# Design review: a minibinder against ADP-ribose pyrophosphatase

The target was ADP-ribose pyrophosphatase from Rubrobacteraceae.

Target sequence: MEYLYRSPWCSFRVDGVRLPDGVEIDYGVLESAGFAAVVPVTDEGKVVLVRQWRQPAGDFTLELPGGGLEGGEDPREAARRELLEETGYRAEDLSYLTLVHTSPGRSTETCHLFRCRAVRDRVGPRPEPTEFVSVVEMPLAEAVGEAFSGGITAATTVLGLLAVSTR

Starting binder sequence: MKKIEITKEELAEIMKEEALKIVGAKNVEPEVEVLKYPNGDYFAEVDIPDLDKIVYFTITPEANNYKVK

Computed backbone of the complex, before any changes:
Amino acid sequence: MEYLYRSPWCSFRVDGVRLPDGVEIDYGVLESAGFAAVVPVTDEGKVVLVRQWRQPAGDFTLELPGGGLEGGEDPREAARRELLEETGYRAEDLSYLTLVHTSPGRSTETCHLFRCRAVRDRVGPRPEPTEFVSVVEMPLAEAVGEAFSGGITAATTVLGLLAVSTR
Amino acid sequence: MKKIEITKEELAEIMKEEALKIVGAKNVEPEVEVLKYPNGDYFAEVDIPDLDKIVYFTITPEANNYKVK
């Protein structure tokens, strides 16, 4: 395998792959560390989402709070940390939903998906040096509706909303 | 670059307008609360009871070219 691009966040490599018929091909792989995300629901039945700019999409998206695992961090602790840092909510009753490959045909990336009861915590702010940070709370049923109508398009967010709405 | 001087009340009105844009709302009565964090950032909570939605903002004045008085 050869790396064509490397960074702290992601790398692109080319793997030599021998197919069952004996043919060898070059296979491009986006190498990325896993991340954790959480479906945080308040006692009022609202889901807490983060609105952020996604350069590849060229648009803002509504997404579950979440982020990359730090230094061998337990995904459960990453979910708690990211929820607090991005939204100011603490996670109570945090429970595991599933593990998915986000795009297995092109990337090593996995997502550890959790759910929790979201409890408001007003601890100090988290500076956003270059961008406006927005958090949106809405009824869970409405967020599920947005996943079906195209208002919410991030795959792991859609998955998490549906998983919580069916359980 | 040039910073826009605003009052805390003016920031509140800006955040109400931004929240309404985010949720795609018209003809609703938002309620806003703004507070200052110890590190100089501001927090704005915009409650939109008619839609059962809330939008939160963390505002770093330097990153947003604001000077809040």

All structures and all effects of edits described here were inferred from computational predictions, not measured.

## Trial 1: Ile22Val and Tyr37His

Ile22, in the binder's first helix, lay against target Arg51, while Tyr37, in strand 2, had no consistent partner. Applied to the starting design, Ile22Val and Tyr37His were predicted to be roughly binding-neutral, so the starting sequence remained the working design. Val22 still reached Arg51, and His37 met target Val123 and hydrogen-bonded to its backbone, with no evident net benefit.

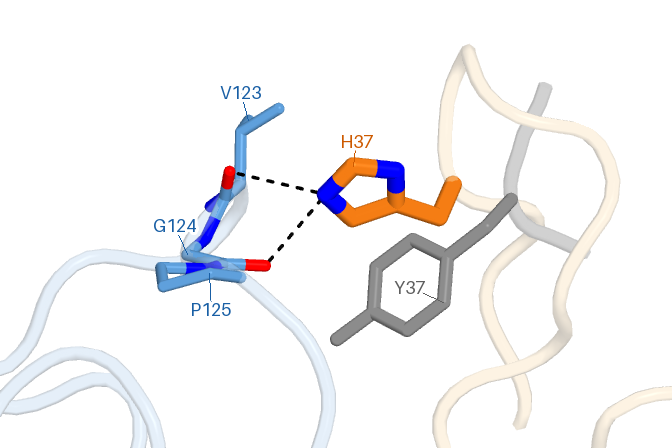
Tyr37His beside target Val123, Gly124 and Pro125, with the old side chain gray, the new one orange and target residues blue. Throughout, dashed lines are the polar contacts of just the one model drawn; the description keeps to bonds found in a majority of the models.

## Trial 2: Tyr37Met and Ile54Leu

Tyr37Met changed the same unengaged tyrosine, and Ile54Leu changed a strand 4 residue that rested on target Glu137 and paired with it backbone to backbone. Predicted affinity worsened, and neither edit was kept. The binder could not be placed reliably, leaving the new contacts unknown. Losing a β-branched side chain, which suits strands, may have weakened the pairing, but the methionine could also have been responsible.

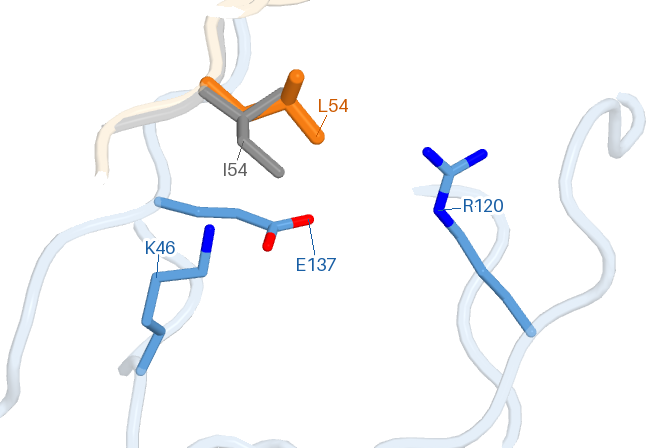
Ile54Leu with target Lys46, Arg120 and Glu137.

## Trial 3: Asp52Val

Binder Asp52, in strand 4, formed a salt bridge with target Lys46 and touched target Pro139. According to the prediction, the Asp52Val variant bound worse than the working design, and it was dropped. Valine kept only the Pro139 contact. Binder Tyr37 and Phe43 gained contacts along target Val123 to Pro125, but these apparently did not make up for losing Lys46.

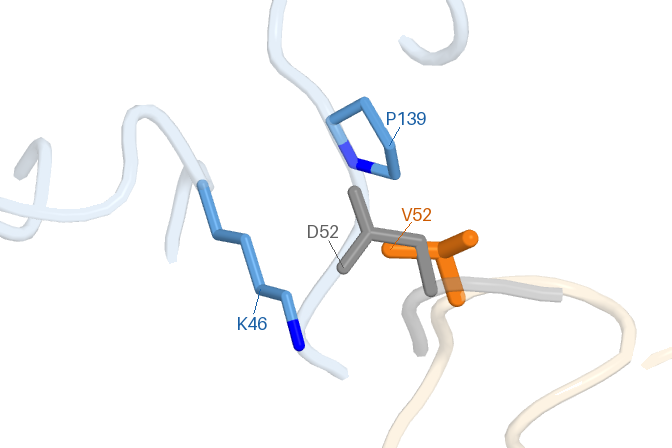
Asp52Val with target Lys46 and Pro139.

## Trial 4: Val55Leu and Tyr56Lys

In strand 4, Val55 sat against target Val136. Binder Tyr56 hydrogen-bonded to target Tyr89, Arg120 and Glu137, lay against the last two and Val135, and paired with the Val135 backbone. The variant with Val55Leu and Tyr56Lys was modelled to engage the target far less strongly than the working design did, and was discarded. No dependable bound structure emerged. A flexible positive side chain near Arg120 was plausibly a poor substitute for a ring, though the leucine's share was not isolated.

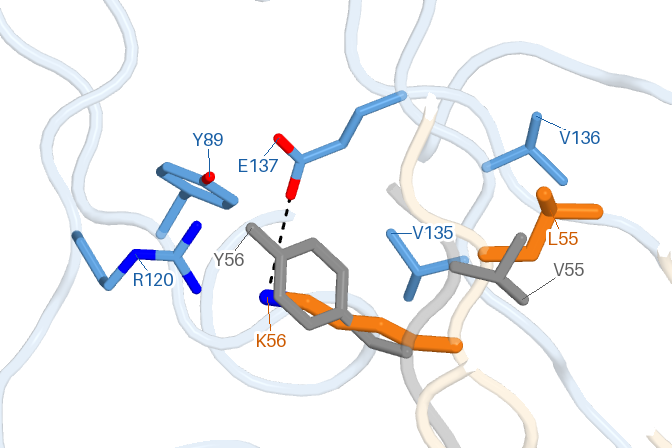
Tyr56Lys and Val55Leu with target Tyr89, Arg120, Val135, Val136 and Glu137.

## Trial 5: Tyr56His

Tyr56His alone replaced the ring that bonded to target Tyr89, Arg120 and Glu137. The variant's predicted binding outperformed the working design, and the edit was carried forward. Histidine kept the backbone pairing with target Val135, the hydrogen bond to Glu137 and the packing against both, but gave up Tyr89 and Arg120. Those two contacts were therefore dispensable. A compact polar ring may fit better here, although the contacts alone did not explain the gain.

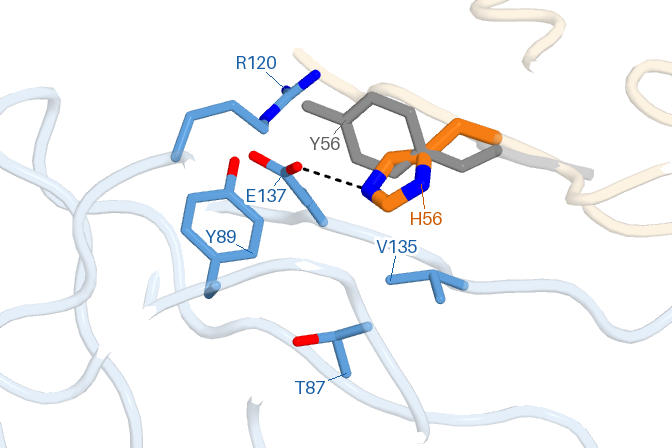
Tyr56His with target Thr87, Tyr89, Arg120, Val135 and Glu137.

## Trial 6: Lys53Thr

Binder Lys53, in strand 4, ran along target Met138 and formed a salt bridge with Glu142 in a target helix. Lys53Thr was evaluated for its effect on binding, and the computed call was unfavorable, so lysine stayed. Threonine only grazed target Lys46 and Val136 to Met138. It probably lacked both the length to cover Met138 and the charge to pair with Glu142.

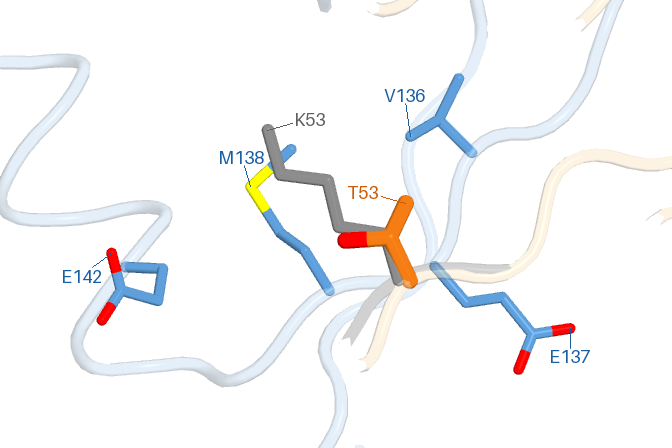
Lys53Thr with target Val136, Glu137, Met138 and Glu142.

## Trial 7: Glu31His

Binder Glu31, in strand 2, made no lasting contact with the target. Applied to the working design, Glu31His was about neutral for predicted binding and was not adopted. Histidine found no partner either, which probably explains why removing the charge mattered little.

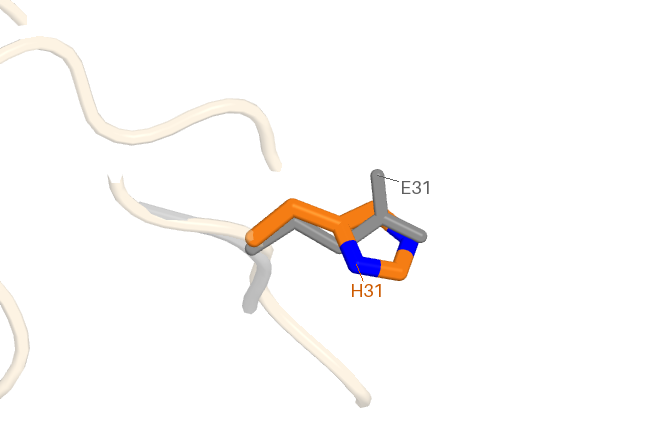
Glu31His, with no target residue near enough to be drawn.

## Trial 8: Leu35Phe and Val55Ala

Leu35Phe enlarged a strand 2 residue touching target Arg122, and Val55Ala shortened the strand 4 residue against target Val136. Computed affinity worsened, and both were set aside. Phe35 no longer engaged the target, and Ala55 only brushed target Val135 and Val136. Reduced packing at either site, or alanine's weaker preference for strands, could have caused the decline.

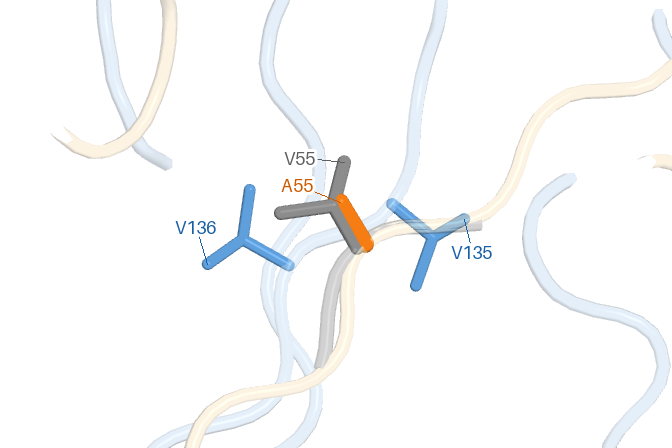
Val55Ala with target Val135 and Val136.

## Trial 9: Asp41Asn and Phe43Leu

In strand 3, Asp41 lightly touched target Arg126, and Phe43 skimmed target Arg120 and Arg122. According to the prediction, the variant with Asp41Asn and Phe43Leu bound better than the working design, and it took that design's place.

Asn41 hydrogen-bonded to the backbone of target Pro125, while Leu43 made only glancing contacts. Binder Tyr37 and Asn39 settled against target Val123, with Asn39 bonding to its backbone, and binder Val55 left target Val136. Unlike aspartate, asparagine can donate a hydrogen bond to a backbone carbonyl, and the smaller leucine may have let the target loop approach. Either edit could have supplied the gain.

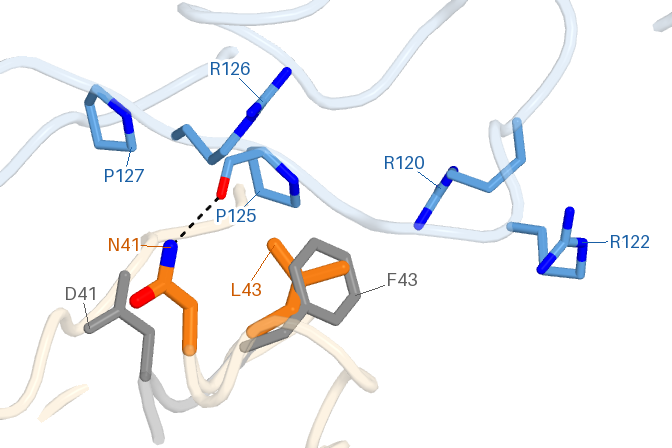
Asp41Asn and Phe43Leu with target Arg120, Arg122, Pro125, Arg126 and Pro127.

## Trial 10: Asp52Trp and Ala63Gln

Asp52Trp removed strand 4's salt bridge to target Lys46, and Ala63Gln lengthened a loop residue touching target Pro129. The variant was predicted to engage the target about as strongly as the working design did, and was not kept.

Trp52 lay against target Lys46 and Pro139. Gln63 bonded to the backbone of target Glu128, Pro129 and Glu131 and touched Pro129 and Phe132, while binder His56 lost its packing against target Glu137. Tryptophan may have compensated by reaching Lys46, as valine had not, or a gain at position 63 may have masked a loss.

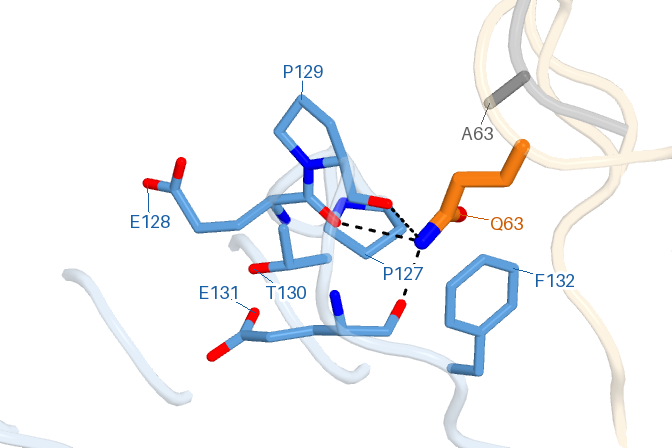
Ala63Gln with the target stretch from Pro127 to Phe132.

## Trial 11: Pro38Tyr and Asn64Lys

Both edits fell in binder loops, where Pro38 rested on target Val123 and Asn64 grazed target Phe132. With Pro38Tyr and Asn64Lys, modelled binding underperformed the working design, and the pair was rejected. Tyr38 scarcely reached Val123, and Lys64 had no stable partner. Binder Thr60 and Ala63 also lost target Pro127 and Pro129, respectively. Proline's rigidity may have held its loop in place, though the lysine could have contributed.

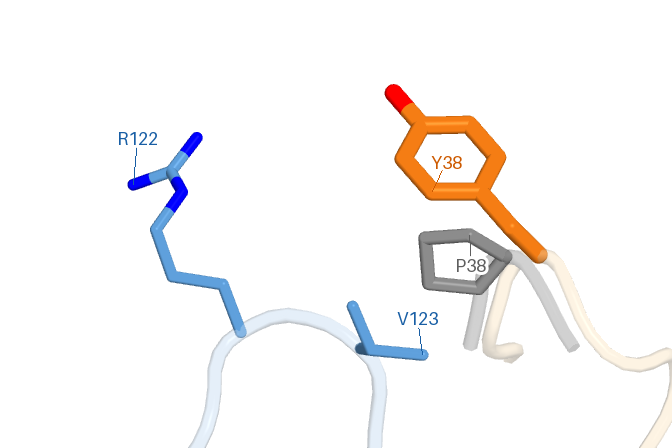
Pro38Tyr with target Arg122 and Val123.

## Trial 12: Met15Lys and Glu45Ser

Met15, in helix 1, touched target Phe132. Glu45, in strand 3, formed a salt bridge with target Arg120 but also sat near the like charge of target Glu137. Met15Lys and Glu45Ser were evaluated together, and the predicted effect on binding was favorable, so both entered the working design.

Neither new residue held a regular target contact, and binder Tyr37 and Thr60 lost packing against target Pro125 and Pro127, respectively. Relief of repulsion from Glu137 may have outweighed these losses, but Glu45Ser was never tested alone.

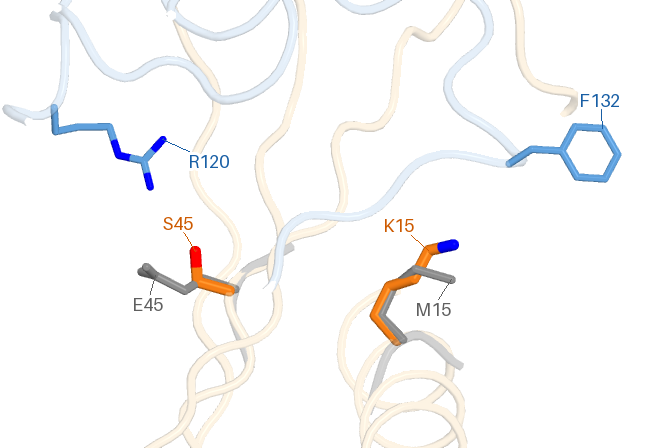
Glu45Ser and Met15Lys with target Arg120 and Phe132.

## Trial 13: Asn39Asp and Leu43Phe

Binder loop residue Asn39 by now bonded to the backbone of target Val123, Gly124 and Pro125, while Leu43 in strand 3 skimmed target Arg120 and Pro125. Applied to the working design, Asn39Asp and the reversion Leu43Phe strongly disfavored predicted binding and were dropped.

Asp39 disengaged, and binder Tyr37 and Pro38 lost packing on the same target loop, although Phe43 met Pro125. A carboxylate cannot donate hydrogen bonds to backbone carbonyls, which offers a likely explanation, though the restored ring may also have interfered.

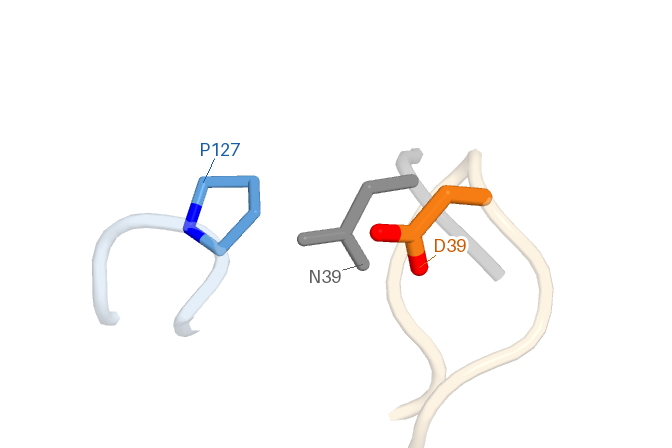
Asn39Asp near target Pro127, with the old binder laid onto the new pose.

## Trial 14: Asn64Ser

Asn64Ser shortened a binder loop residue that by then had no persistent target contact. Predicted affinity was essentially maintained, and the working design stayed unchanged. Serine was equally unengaged, consistent with a position at the margin of the interface.

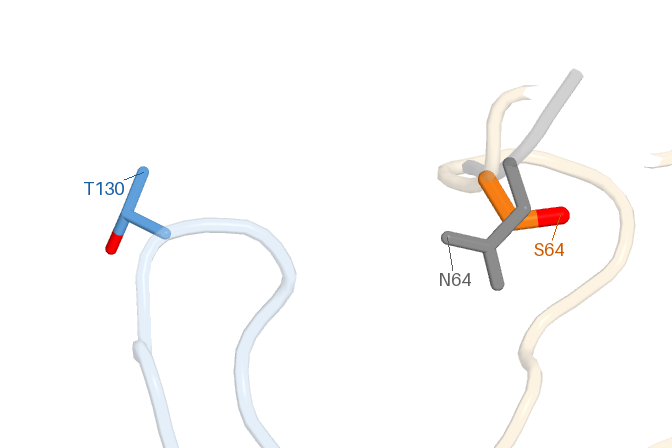
Asn64Ser with target Thr130.

## Trial 15: Tyr37Trp and Asn39Phe

Tyr37Trp enlarged the strand 2 ring lying across target Arg122, Val123 and Gly124, and Asn39Phe replaced the amide bonded to that loop's backbone. The variant was computed to engage the target much less strongly than the working design did, and was discarded.

Trp37 shifted to target Gly124 and Pro125, and Phe39 to target Pro127. Binder Asn41 and Thr58 both lost their hold on Pro125. The bulky rings probably displaced the hydrogen-bond network, which a phenylalanine side chain cannot join.

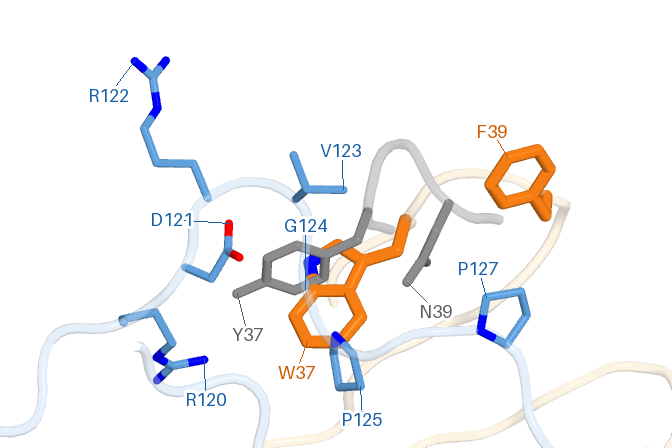
Tyr37Trp and Asn39Phe with target Arg120 to Pro125 and Pro127.

## Trial 16: Tyr37Gln and Thr58Ala

Tyr37Gln removed the ring covering target Arg122 to Gly124, and Thr58Ala trimmed a strand 4 residue touching target Pro125 and Pro127. The variant's expected binding fell below that of the working design, which was retained. Gln37 kept only Gly124, and Ala58 only Pro127. Binder Pro38 lost target Val123, and binder Asn39 lost its bonds to Val123 and Gly124. Thinner packing at either site may have left those bonds unsupported.

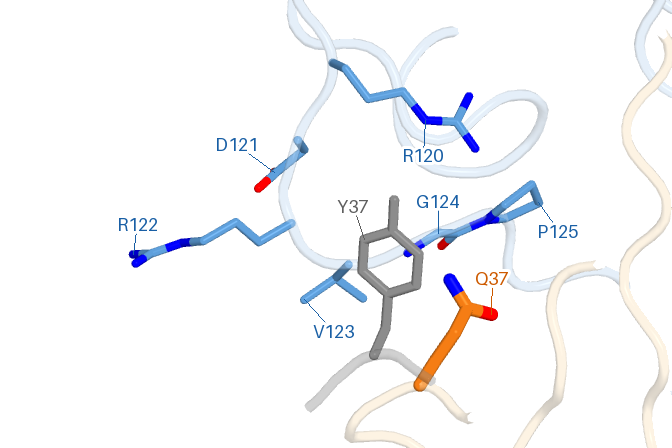
Tyr37Gln with target Arg120 through Pro125.

## Trial 17: Ile22Trp and Asn41Val

Ile22 in helix 1 touched target Arg51, and Asn41 in strand 3 bonded to the backbone of target Pro125. According to the prediction, the variant with Ile22Trp and Asn41Val bound far worse than the working design, and it was not kept.

Trp22 spread over target Arg51, Ser134 and Val136. Val41 merely brushed Pro125, and binder Asn39 lost its bond to target Gly124. The missing amide was a plausible cause, although tryptophan's added contacts could also have reflected crowding.

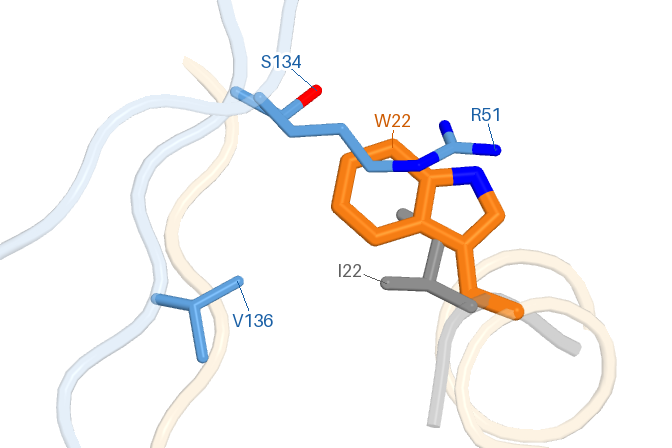
Ile22Trp with target Arg51, Ser134 and Val136.

## Trial 18: Tyr37Leu and Lys53Phe

Tyr37 in strand 2 covered target Arg122 to Gly124, and Lys53 in strand 4 engaged target Met138 and Glu142. Tyr37Leu and Lys53Phe were evaluated together, and the computed call on binding was strongly unfavorable, so neither was adopted.

Leu37 moved to target Gly124 and Pro125, and binder Asn39 again lost its bonds to target Val123 and Gly124. Phe53 touched target Met138, Pro139 and Glu142 but could form no salt bridge. Both losses echoed earlier trials, suggesting that each edit may have contributed.

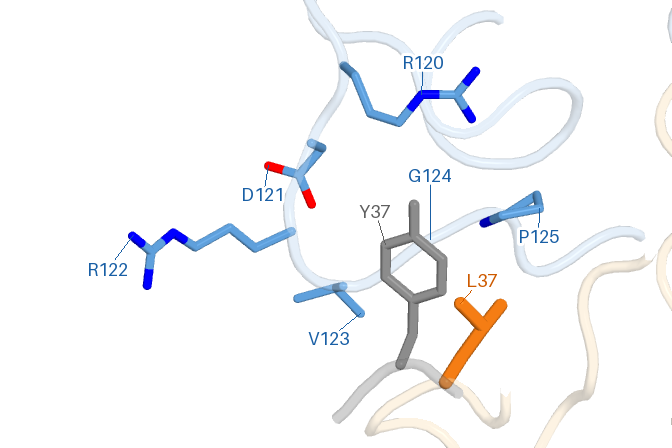
Tyr37Leu with target Arg120 through Pro125.

## Trial 19: Leu43Val and Asn64Arg

Leu43 in strand 3 lightly touched target Arg120 and Pro125, and binder loop residue Asn64 was unengaged. Applied to the working design, Leu43Val and Asn64Arg were close to neutral for predicted binding and were left out. Val43 sat against Pro125, and Arg64 grazed target Phe132. Binder Thr60 regained target Pro127 while binder Tyr37 lost target Arg122, so small changes may have cancelled.

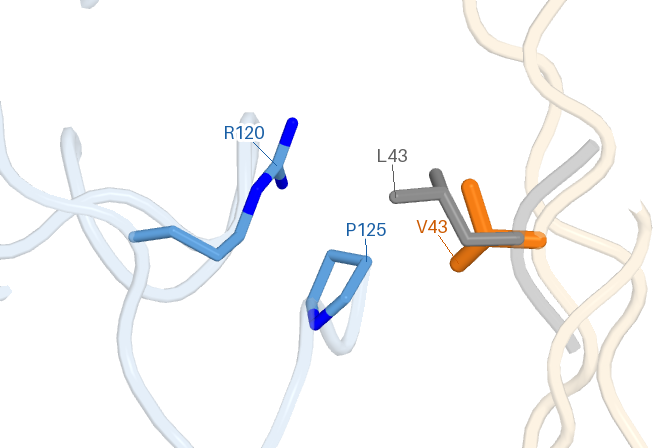
Leu43Val with target Arg120 and Pro125.

## The final design

The best design was the one from trial 12, carrying Met15Lys, Asp41Asn, Phe43Leu, Glu45Ser and Tyr56His. It was predicted to bind far better than the starting design, with a confidently modelled interface.

Final binder sequence: MKKIEITKEELAEIKKEEALKIVGAKNVEPEVEVLKYPNGNYLASVDIPDLDKIVHFTITPEANNYKVK

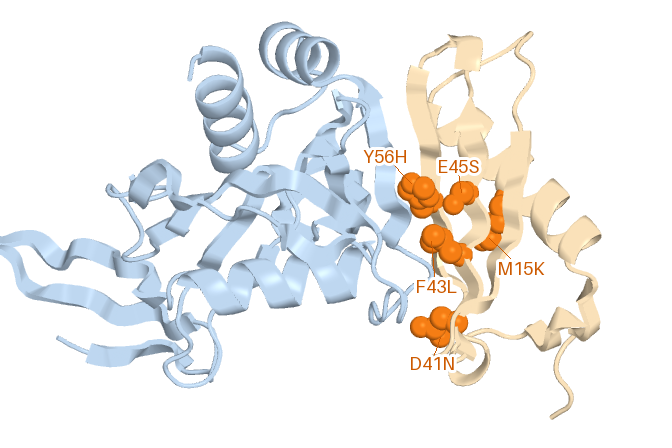
The whole final complex, with the target pale blue, the binder pale orange and side chains that differ from the start as orange spheres.

## What this target wants from a binder

The predictions favored a binder strand paired with the backbone of target Val135 and Glu137, here through His56 and Ile54. Histidine was preferred to tyrosine at binder position 56. Single edits also supported a long positive side chain at 53, facing target Glu142, and aspartate over valine at 52, facing target Lys46. The β-branched residues at 54 and 55 were replaced only in pairs of edits, all of which fared worse.

The second favored feature was a grip on the target loop from Arg122 to Pro127. Binder Asn39 and Asn41 supplied neutral amides for its backbone, with Tyr37, Pro38 and Thr58 packed around them and leucine or valine tolerated at 43. This evidence came from paired edits, so it supports the arrangement more firmly than any one residue. The same caution applies to a small neutral residue at binder position 45 and a modest aliphatic one at 22, against target Arg51. Binder positions 31 and 64 appeared permissive.

The predictions argued against replacing the amides with acidic or hydrophobic side chains, changing Tyr37 once the loop was engaged, and giving up the strand 4 salt bridges without compensation. Extra contacts alone were a poor guide, since tryptophan at 22 added some in a much worse variant, while histidine at 56 shed some in a better one.